# Fitting a minibinder to a helical face of PhoP

The site posed a problem of mixed chemistry: how to cover exposed hydrophobic side chains while satisfying the charged groups and open backbone around them. The target was the alkaline phosphatase synthesis transcriptional regulatory protein PhoP from Pirellulaceae, and the binder was an 87-residue helical miniprotein. All structures and outcomes here were computed predictions, and binding was never measured.

Target sequence: MPSSRRILIVEDDEAIRFATVLRLRQQGYQTFTASDGEAGLKAALTLRPDMILMDIRMPKLDGLAALRELKGNPETLHIPVVIVSASPGDQSNALDSGAEYFVRKPYSHELLTQVLASAFAAPTLGR

Starting binder: SLKKRIKRKLKKLMKKAKKRPLTFDDLDEFFSDFNLNQIDRTLIYVEKHKKKYSLFYPLFKRAIKAWKKLFPEEGLEKGEAIKRLLQ

Backbone model:
């Protein structure tokens, strides 16, 4: 079933992470979480998710740095990454670094649903 | 009924809260078998009765704030999404 698609959510704010998990679970996704970029990298390798939804502003390793590591690693470069940020200034850096989508906060449930569906449909390009 | 189910689950959550501080993992488990409407109604109910649930209301207050960020209200700026272009 499409509901078995596995999404790793990388977000340092516990409440936002909680709300995002509930939203995605209602859409039938299996969800996993990490609280910072370093944990996200480890989880991506261990879990091999079908997609990563990642916030840019995080302590330790930020989301842009984590994205570049994901796209530079043969074991993870094929995983589509959706970058989420409150700052439109991060758009070019995220997309140029290989993010499948850049999503500006705040975003509706419907927008996120559309973005995830599109990102799952897109072929992997950064081999 | 849904209200009776909500009250029963909140009573169990209160027993847990008396033993140790609750976390968002506890809320995730609490809502694991609820749909969006049931989640909404639970959050509204707890907010209306925050004095009764004061032991864990601060956690729910954070949850309610985050939940509202993911439901745009009329007049709120909506997010935008930009897809990566093939180069």
């Amino acid at each position: 079933m499409p509901s078995s698609r596995r999404i790793l959510i990388v977000e340092d704010d516990e409440a936002i992470r909680f709300a995002t998990v509930l939203r995605l679970r209602q859409q039938g996704y299996q969800t996993f979480t990490a609280s910072d970029g370093e944990a996200g990298l480890k989880a991506a390798l261990t879990l091999r998710p079908d997609m990563i939804l990642m916030d840019i502003r995080m302590p330790k390793l930020d989301g842009l740095a984590a994205l570049r590591e994901l796209k530079g690693n043969p074991e993870t470069l094929h995983i589509p990454v959706v970058i989420v940020s409150a700052s439109p200034g991060d758009q070019s850096n995220a997309l140029d670094s290989g993010a499948e989508y850049f999503v500006r906060k705040p975003y509706s449930h419907e927008l996120l649903t559309q973005v995830l569906a599109s990102a799952f449909a897109a072929p992997t390009l950064g081999r | 009924s849904l209200k009776k189910r909500i009250k029963r689950k909140l009573k169990k959550l209160m027993k847990k809260a008396k033993k140790r501080p609750l976390t968002f993992d506890d809320l995730d488990e609490f809502f694991s078998d609820f749909n969006l409407n049931q989640i909404d109604r639970t959050l509204i109910y707890v907010e209306k009765h925050k004095k009764k649930y004061s032991l864990f209301y601060p956690l729910f207050k954070r949850a309610i704030k985050a939940w509202k960020k993911l439901f745009p209200e009329e007049g709120l700026e909506k997010g935008e999404a930009i897809k990566r272009l093939l180069q």

Each mutant was made from the template, meaning the best design so far, and compared with it.

## Salt bridges at the rim

The first mutant had leucine in place of Asp28 and histidine in place of Arg62, residues that had formed salt bridges with target Arg25 and Glu14, respectively. It came out behind in the prediction. Leucine reached target Phe18, Val21 and Leu22, but histidine only grazed target Ala15. The added hydrophobic contact apparently did not repay the lost charge pairs.

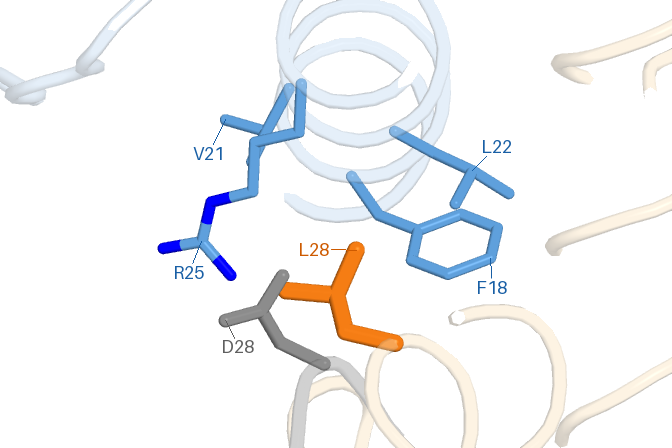
Leucine in place of Asp28 near target Phe18, Val21, Leu22 and Arg25, with the old side chain gray, the new one orange and the target blue. Each close-up shows one of several predicted models, with close polar atoms joined by dashes; only those that persist from model to model count as bonds in the text.

Next came aspartate in place of Ala63, which touched target Phe18, and glycine in place of Arg84, which lay along target Leu95 to Glu100 and paired with that glutamate. Predicted affinity fell sharply, and the binder could not be placed reliably. Burying a carboxylate or stripping away the arginine could each have been responsible.

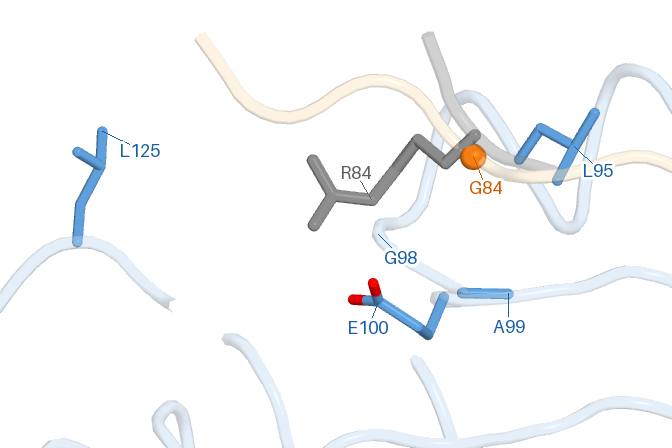
Glycine in place of Arg84, with target Leu95, Gly98, Ala99 and Glu100.

## Helix 4 and the adjoining loop

Tyrosine in place of Trp67 changed the ring lying on target Ala19, Leu22 and Arg23. Aspartate in place of Glu74 and isoleucine in place of Leu76 accompanied it, at positions without lasting contacts. This mutant came out ahead in the prediction and became the template. The binder shifted, tyrosine kept the same partners, aspartate formed a salt bridge with target Arg23, and isoleucine stayed unengaged. Binder Glu73 also gained a hydrogen bond to the backbone of target His109. The smaller ring and new charge pair may have reseated the loop together.

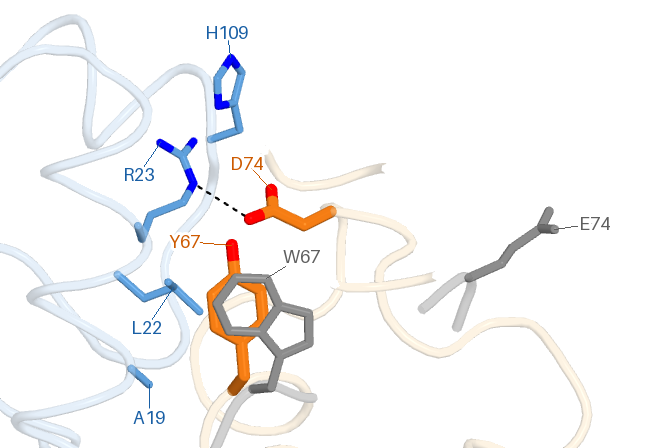
Tyrosine in place of Trp67 and aspartate in place of Glu74, with target Ala19, Leu22, Arg23 and His109.

Glycine in place of Ala63 removed a methyl group from against target Phe18, while glutamine in place of Lys69 altered a residue skimming target Pro106. Predicted affinity rose, and both were kept. Glycine only brushed target Phe18 and Ala19, and glutamine remained marginal, so the contacts offered no clear explanation.

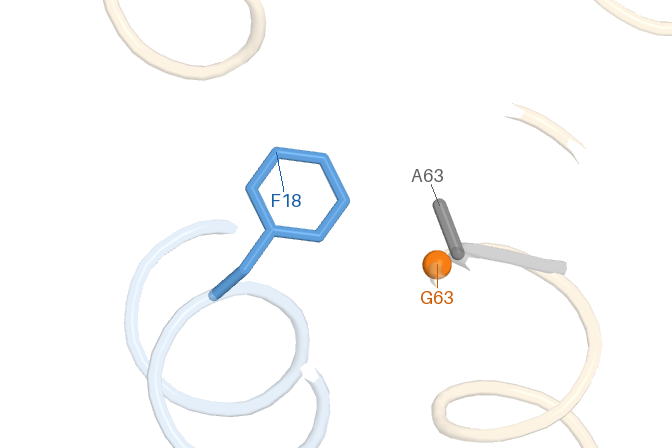
Glycine in place of Ala63, beside target Phe18.

Valine in place of Leu43, away from the interface, was paired with glutamine in place of Leu70, which touched target Ile16, Lys105 and Tyr107. The pair was expected to help and entered the template. Valine made no lasting contact, while glutamine retained target Ile16 and the backbone hydrogen bond to target Tyr107. An amide may have suited this polar edge, though neither replacement was tested alone.

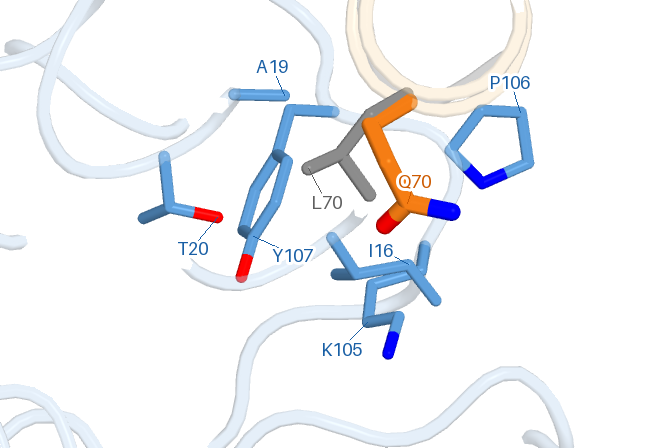
Glutamine in place of Leu70, with target Ile16, Lys105, Pro106 and Tyr107.

## The hydrophobic centre

Leucine in place of both Phe24 and Phe31 removed two rings from around target Phe18. The mutant came out far behind in the prediction. Binder Leu24 kept its neighbours and added a backbone hydrogen bond to target Glu14, but binder Leu31 no longer reached target Leu22. Broad aromatic faces probably covered this patch better.

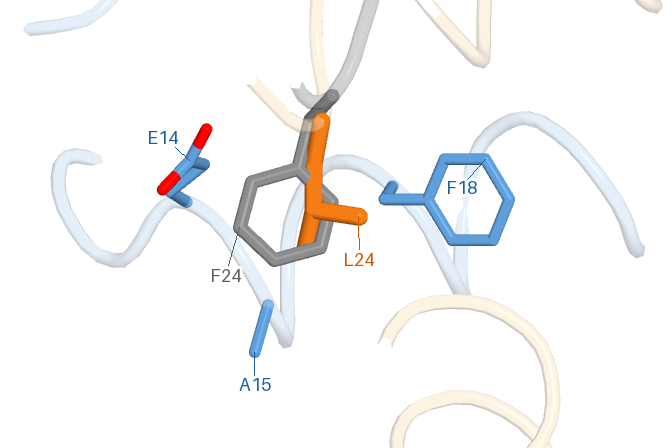
Leucine in place of Phe24, with target Glu14, Ala15 and Phe18.

Glutamine in place of Tyr67, which spanned target Ala19, Leu22 and Arg23, came with tyrosine in place of Leu85, another neighbour of that arginine. There was a large fall in predicted affinity. The binder moved, glutamine held only target Ala19, and the new tyrosine found no steady partner. Binder Asp74 lost its salt bridge too, suggesting that the residues around target Arg23 supported one another.

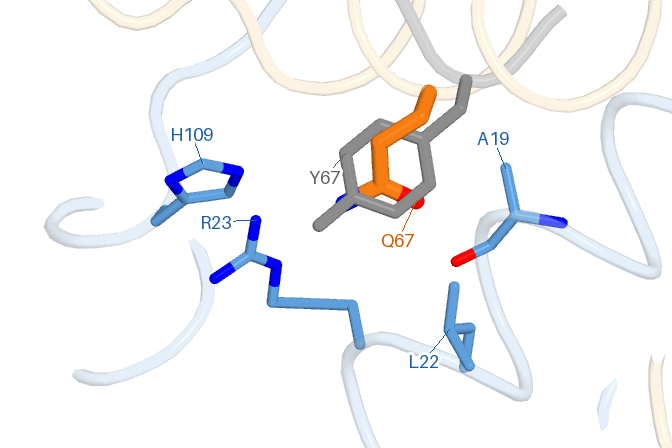
Glutamine in place of Tyr67, with target Ala19, Leu22 and Arg23.

Another mutant carried valine in place of Ala66, which sat against target Ala15 and Ile16, and glutamate in place of Pro72, which met target Pro106. These were expected to hurt badly. Valine added target Ala19, but glutamate made no lasting contact, and the shifted binder lost its backbone bond to target Tyr107. Either a branched side chain wedging the helices apart or a loop loosened without proline could explain it.

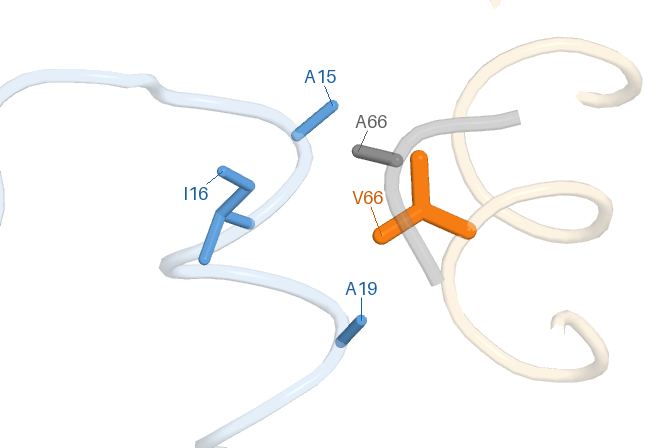
Valine in place of Ala66, with target Ala15, Ile16 and Ala19.

## The polar margins

Glutamine in place of Ser32, which grazed target Arg25, was combined with asparagine in place of Glu73, which bonded to the backbone of target His109. Predicted affinity dropped steeply. Glutamine settled against the arginine, but asparagine lost the hydrogen bond, and binder Gln70 lost its backbone bond. The shorter, neutral side chain plausibly failed to anchor the loop.

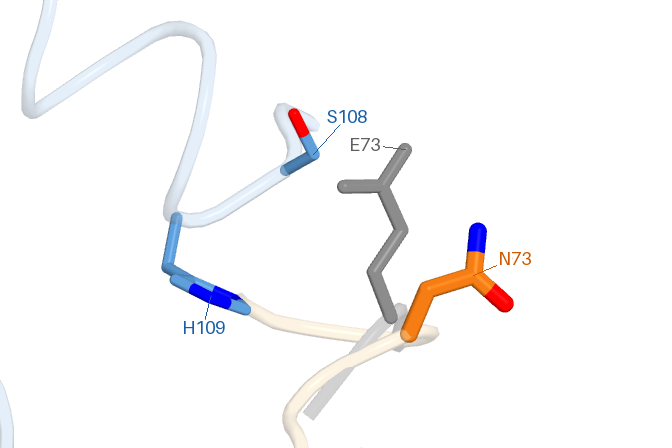
Asparagine in place of Glu73, with target Ser108 and His109.

Aspartate in place of Leu36, beside target Gln26, and alanine in place of Arg62, the partner of target Glu14, followed. The prediction put this mutant far behind. Aspartate preserved the leucine's contacts, whereas alanine could form no salt bridge, and binder helix 4 let go of target Ile16. As with histidine earlier, losing the arginine was a likely cost, although the added acid may have contributed.

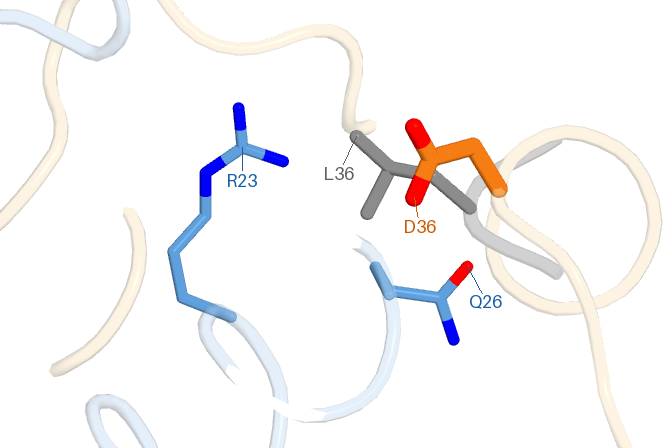
Aspartate in place of Leu36, with target Arg23 and Gln26.

## Around target Tyr107

Tyrosine in place of Phe71 added a hydroxyl to a ring nestled among target Thr20, Arg23 and Tyr107, and glutamine in place of Glu73 neutralized the partner of target His109. Predicted affinity fell a long way. In the rearranged complex, tyrosine kept only the arginine and glutamine was disengaged. The hydroxyl may have fitted poorly, and the loss of the bond with both amides suggested that binder position 73 needed charge as well as reach.

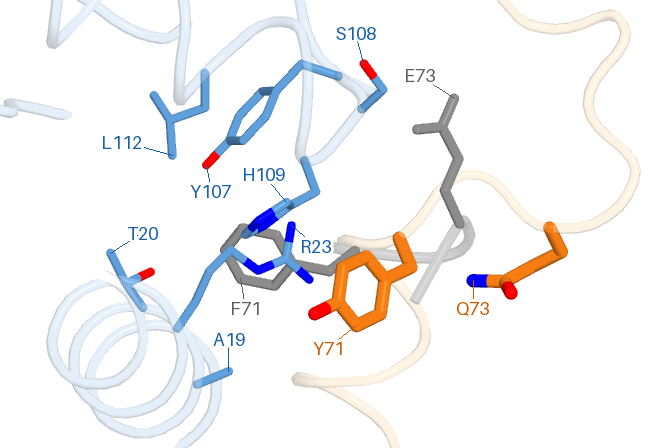
Tyrosine in place of Phe71 and glutamine in place of Glu73, with target Thr20, Arg23, Tyr107 and His109.

Tryptophan in place of Tyr67 restored the original ring over target Ala19, Leu22 and Arg23, alongside threonine in place of Gln70, which touched target Ile16. This combination was expected to hurt greatly. Tryptophan met the same residues, while threonine kept the backbone bond but traded target Ile16 for packing against target Tyr107. Ring bulk or threonine's poor fit to a helix might have mattered, but the contacts hardly explained so large an effect.

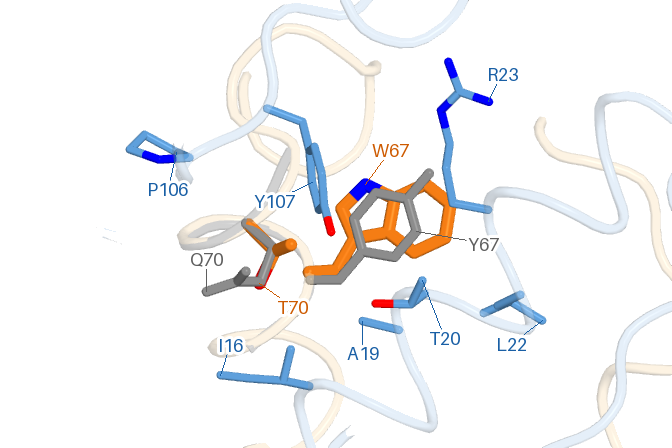
Tryptophan in place of Tyr67 and threonine in place of Gln70, with target Ile16, Ala19, Leu22, Arg23 and Tyr107.

## Along helix 2

Leucine in place of Asp28, which touched target Phe18 and paired with target Arg25, returned with alanine in place of Phe34, whose backbone bonded to target Gln26. Predicted affinity was essentially unchanged, and the template stood. Leucine again covered target Phe18, Val21 and Leu22, and alanine kept the backbone bond. Packing seemingly offset this salt bridge, pointing to the histidine as the first mutant's likelier liability.

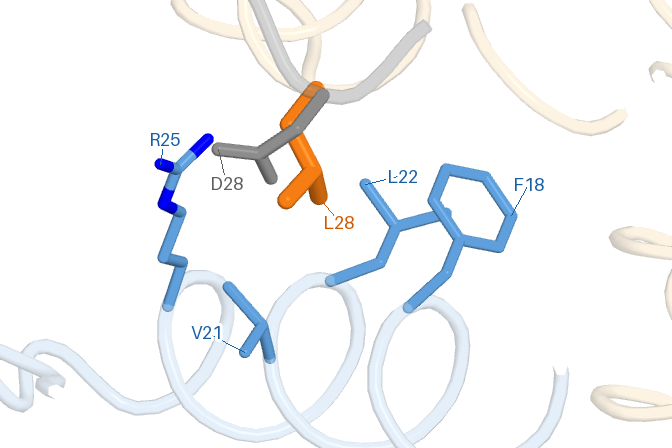
Leucine in place of Asp28, with target Phe18, Val21, Leu22 and Arg25.

Valine in place of Phe24 and alanine in place of Leu85 shortened one side chain covering target Glu14, Ala15 and Phe18 and another touching target Arg23. The mutant fell far behind in the prediction, with no dependable binding arrangement. Too much hydrophobic surface had probably gone, from either position or both.

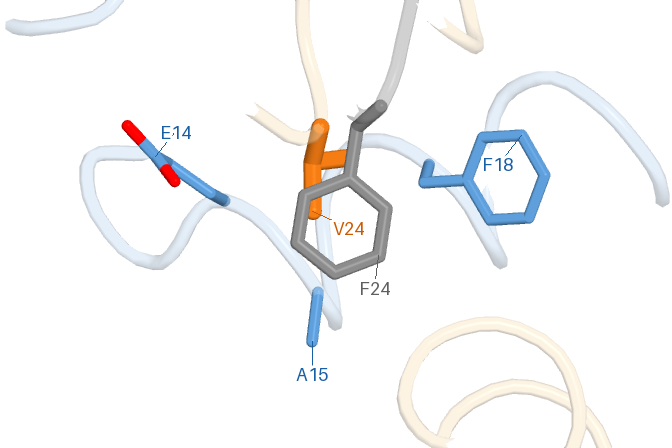
Valine in place of Phe24, with target Glu14, Ala15 and Phe18.

## The long loop and helix 5

Leucine in place of Glu73, the link to target His109, was tried with arginine in place of Leu85, next to target Arg23. Predicted affinity fell heavily. Neither new residue held a contact, and the binder shifted, its loop forming backbone bonds with target Arg104 and Ser108. Those apparently could not make up for the lost anchor, and the new arginine may have been repelled by target Arg23.

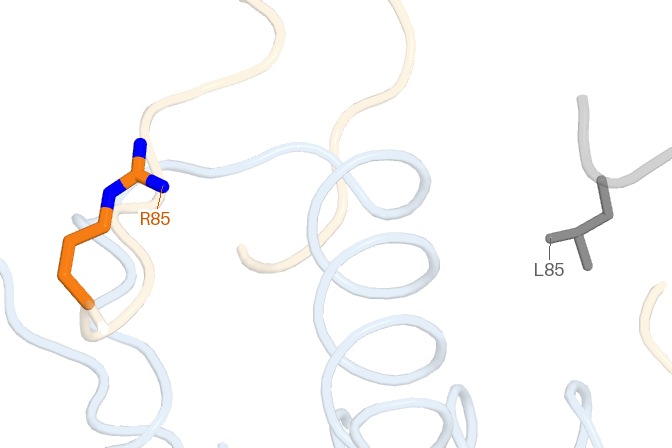
Arginine in place of Leu85, with the old binder superimposed on the new placement.

Glutamate in place of Gln69 and alanine in place of Pro72, both near target Pro106, were joined by leucine in place of Asp74, the partner of target Arg23. Together they were expected to hurt severely. Glutamate stayed peripheral, the other two disengaged, and binder helix 5 moved onto target Leu95, Gly98 and Tyr101. Losing the proline and salt bridge probably unseated the loop.

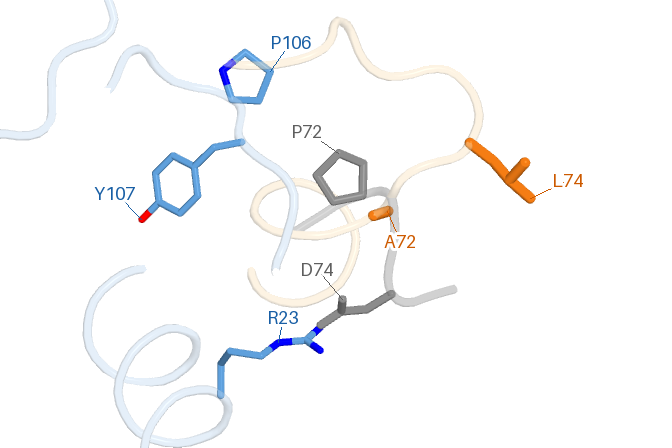
Alanine in place of Pro72 and leucine in place of Asp74, with target Arg23, Pro106 and Tyr107.

## The whole interface

The best design was the fifth mutant, carrying Val43, Gly63, Tyr67, Gln69, Gln70, Asp74 and Ile76. It came out far ahead of the starting binder in the prediction, with a confidently modelled interface.

Final binder: SLKKRIKRKLKKLMKKAKKRPLTFDDLDEFFSDFNLNQIDRTVIYVEKHKKKYSLFYPLFKRGIKAYKQQFPEDGIEKGEAIKRLLQ

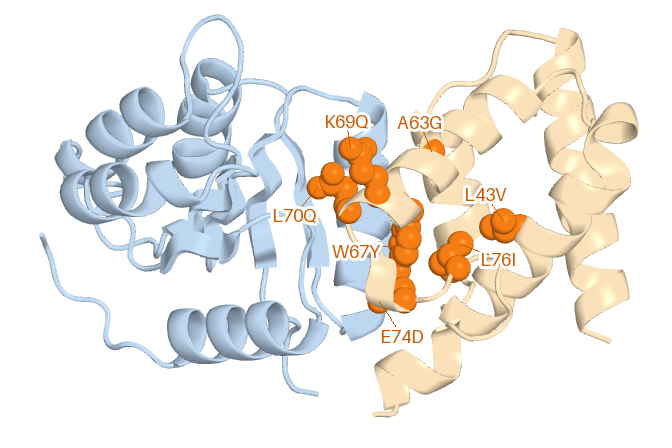
The final complex, with the target pale blue, the binder pale orange and side chains differing from the start as orange spheres.

Since replacements always came in groups, preferences at single positions remained inferences. The predictions favored phenylalanines at binder positions 24 and 31 around target Phe18, small residues at 63 and 66, and tyrosine at 67 across target Ala19, Leu22 and Arg23. Nearby, they favored binder Gln70 bonded through its backbone to target Tyr107, followed by a nonpolar ring at 71 and proline at 72. At the rim, they paired binder Arg62 with target Glu14, binder Glu73 with the backbone of target His109, and binder Asp74 and Leu85 with target Arg23. Binder positions 28 and 34 appeared more tolerant. The changes to avoid, by these predictions, were giving up the central aromatic rings, adding bulk or charge where the helices met, and removing the loop's proline or anchoring carboxylates.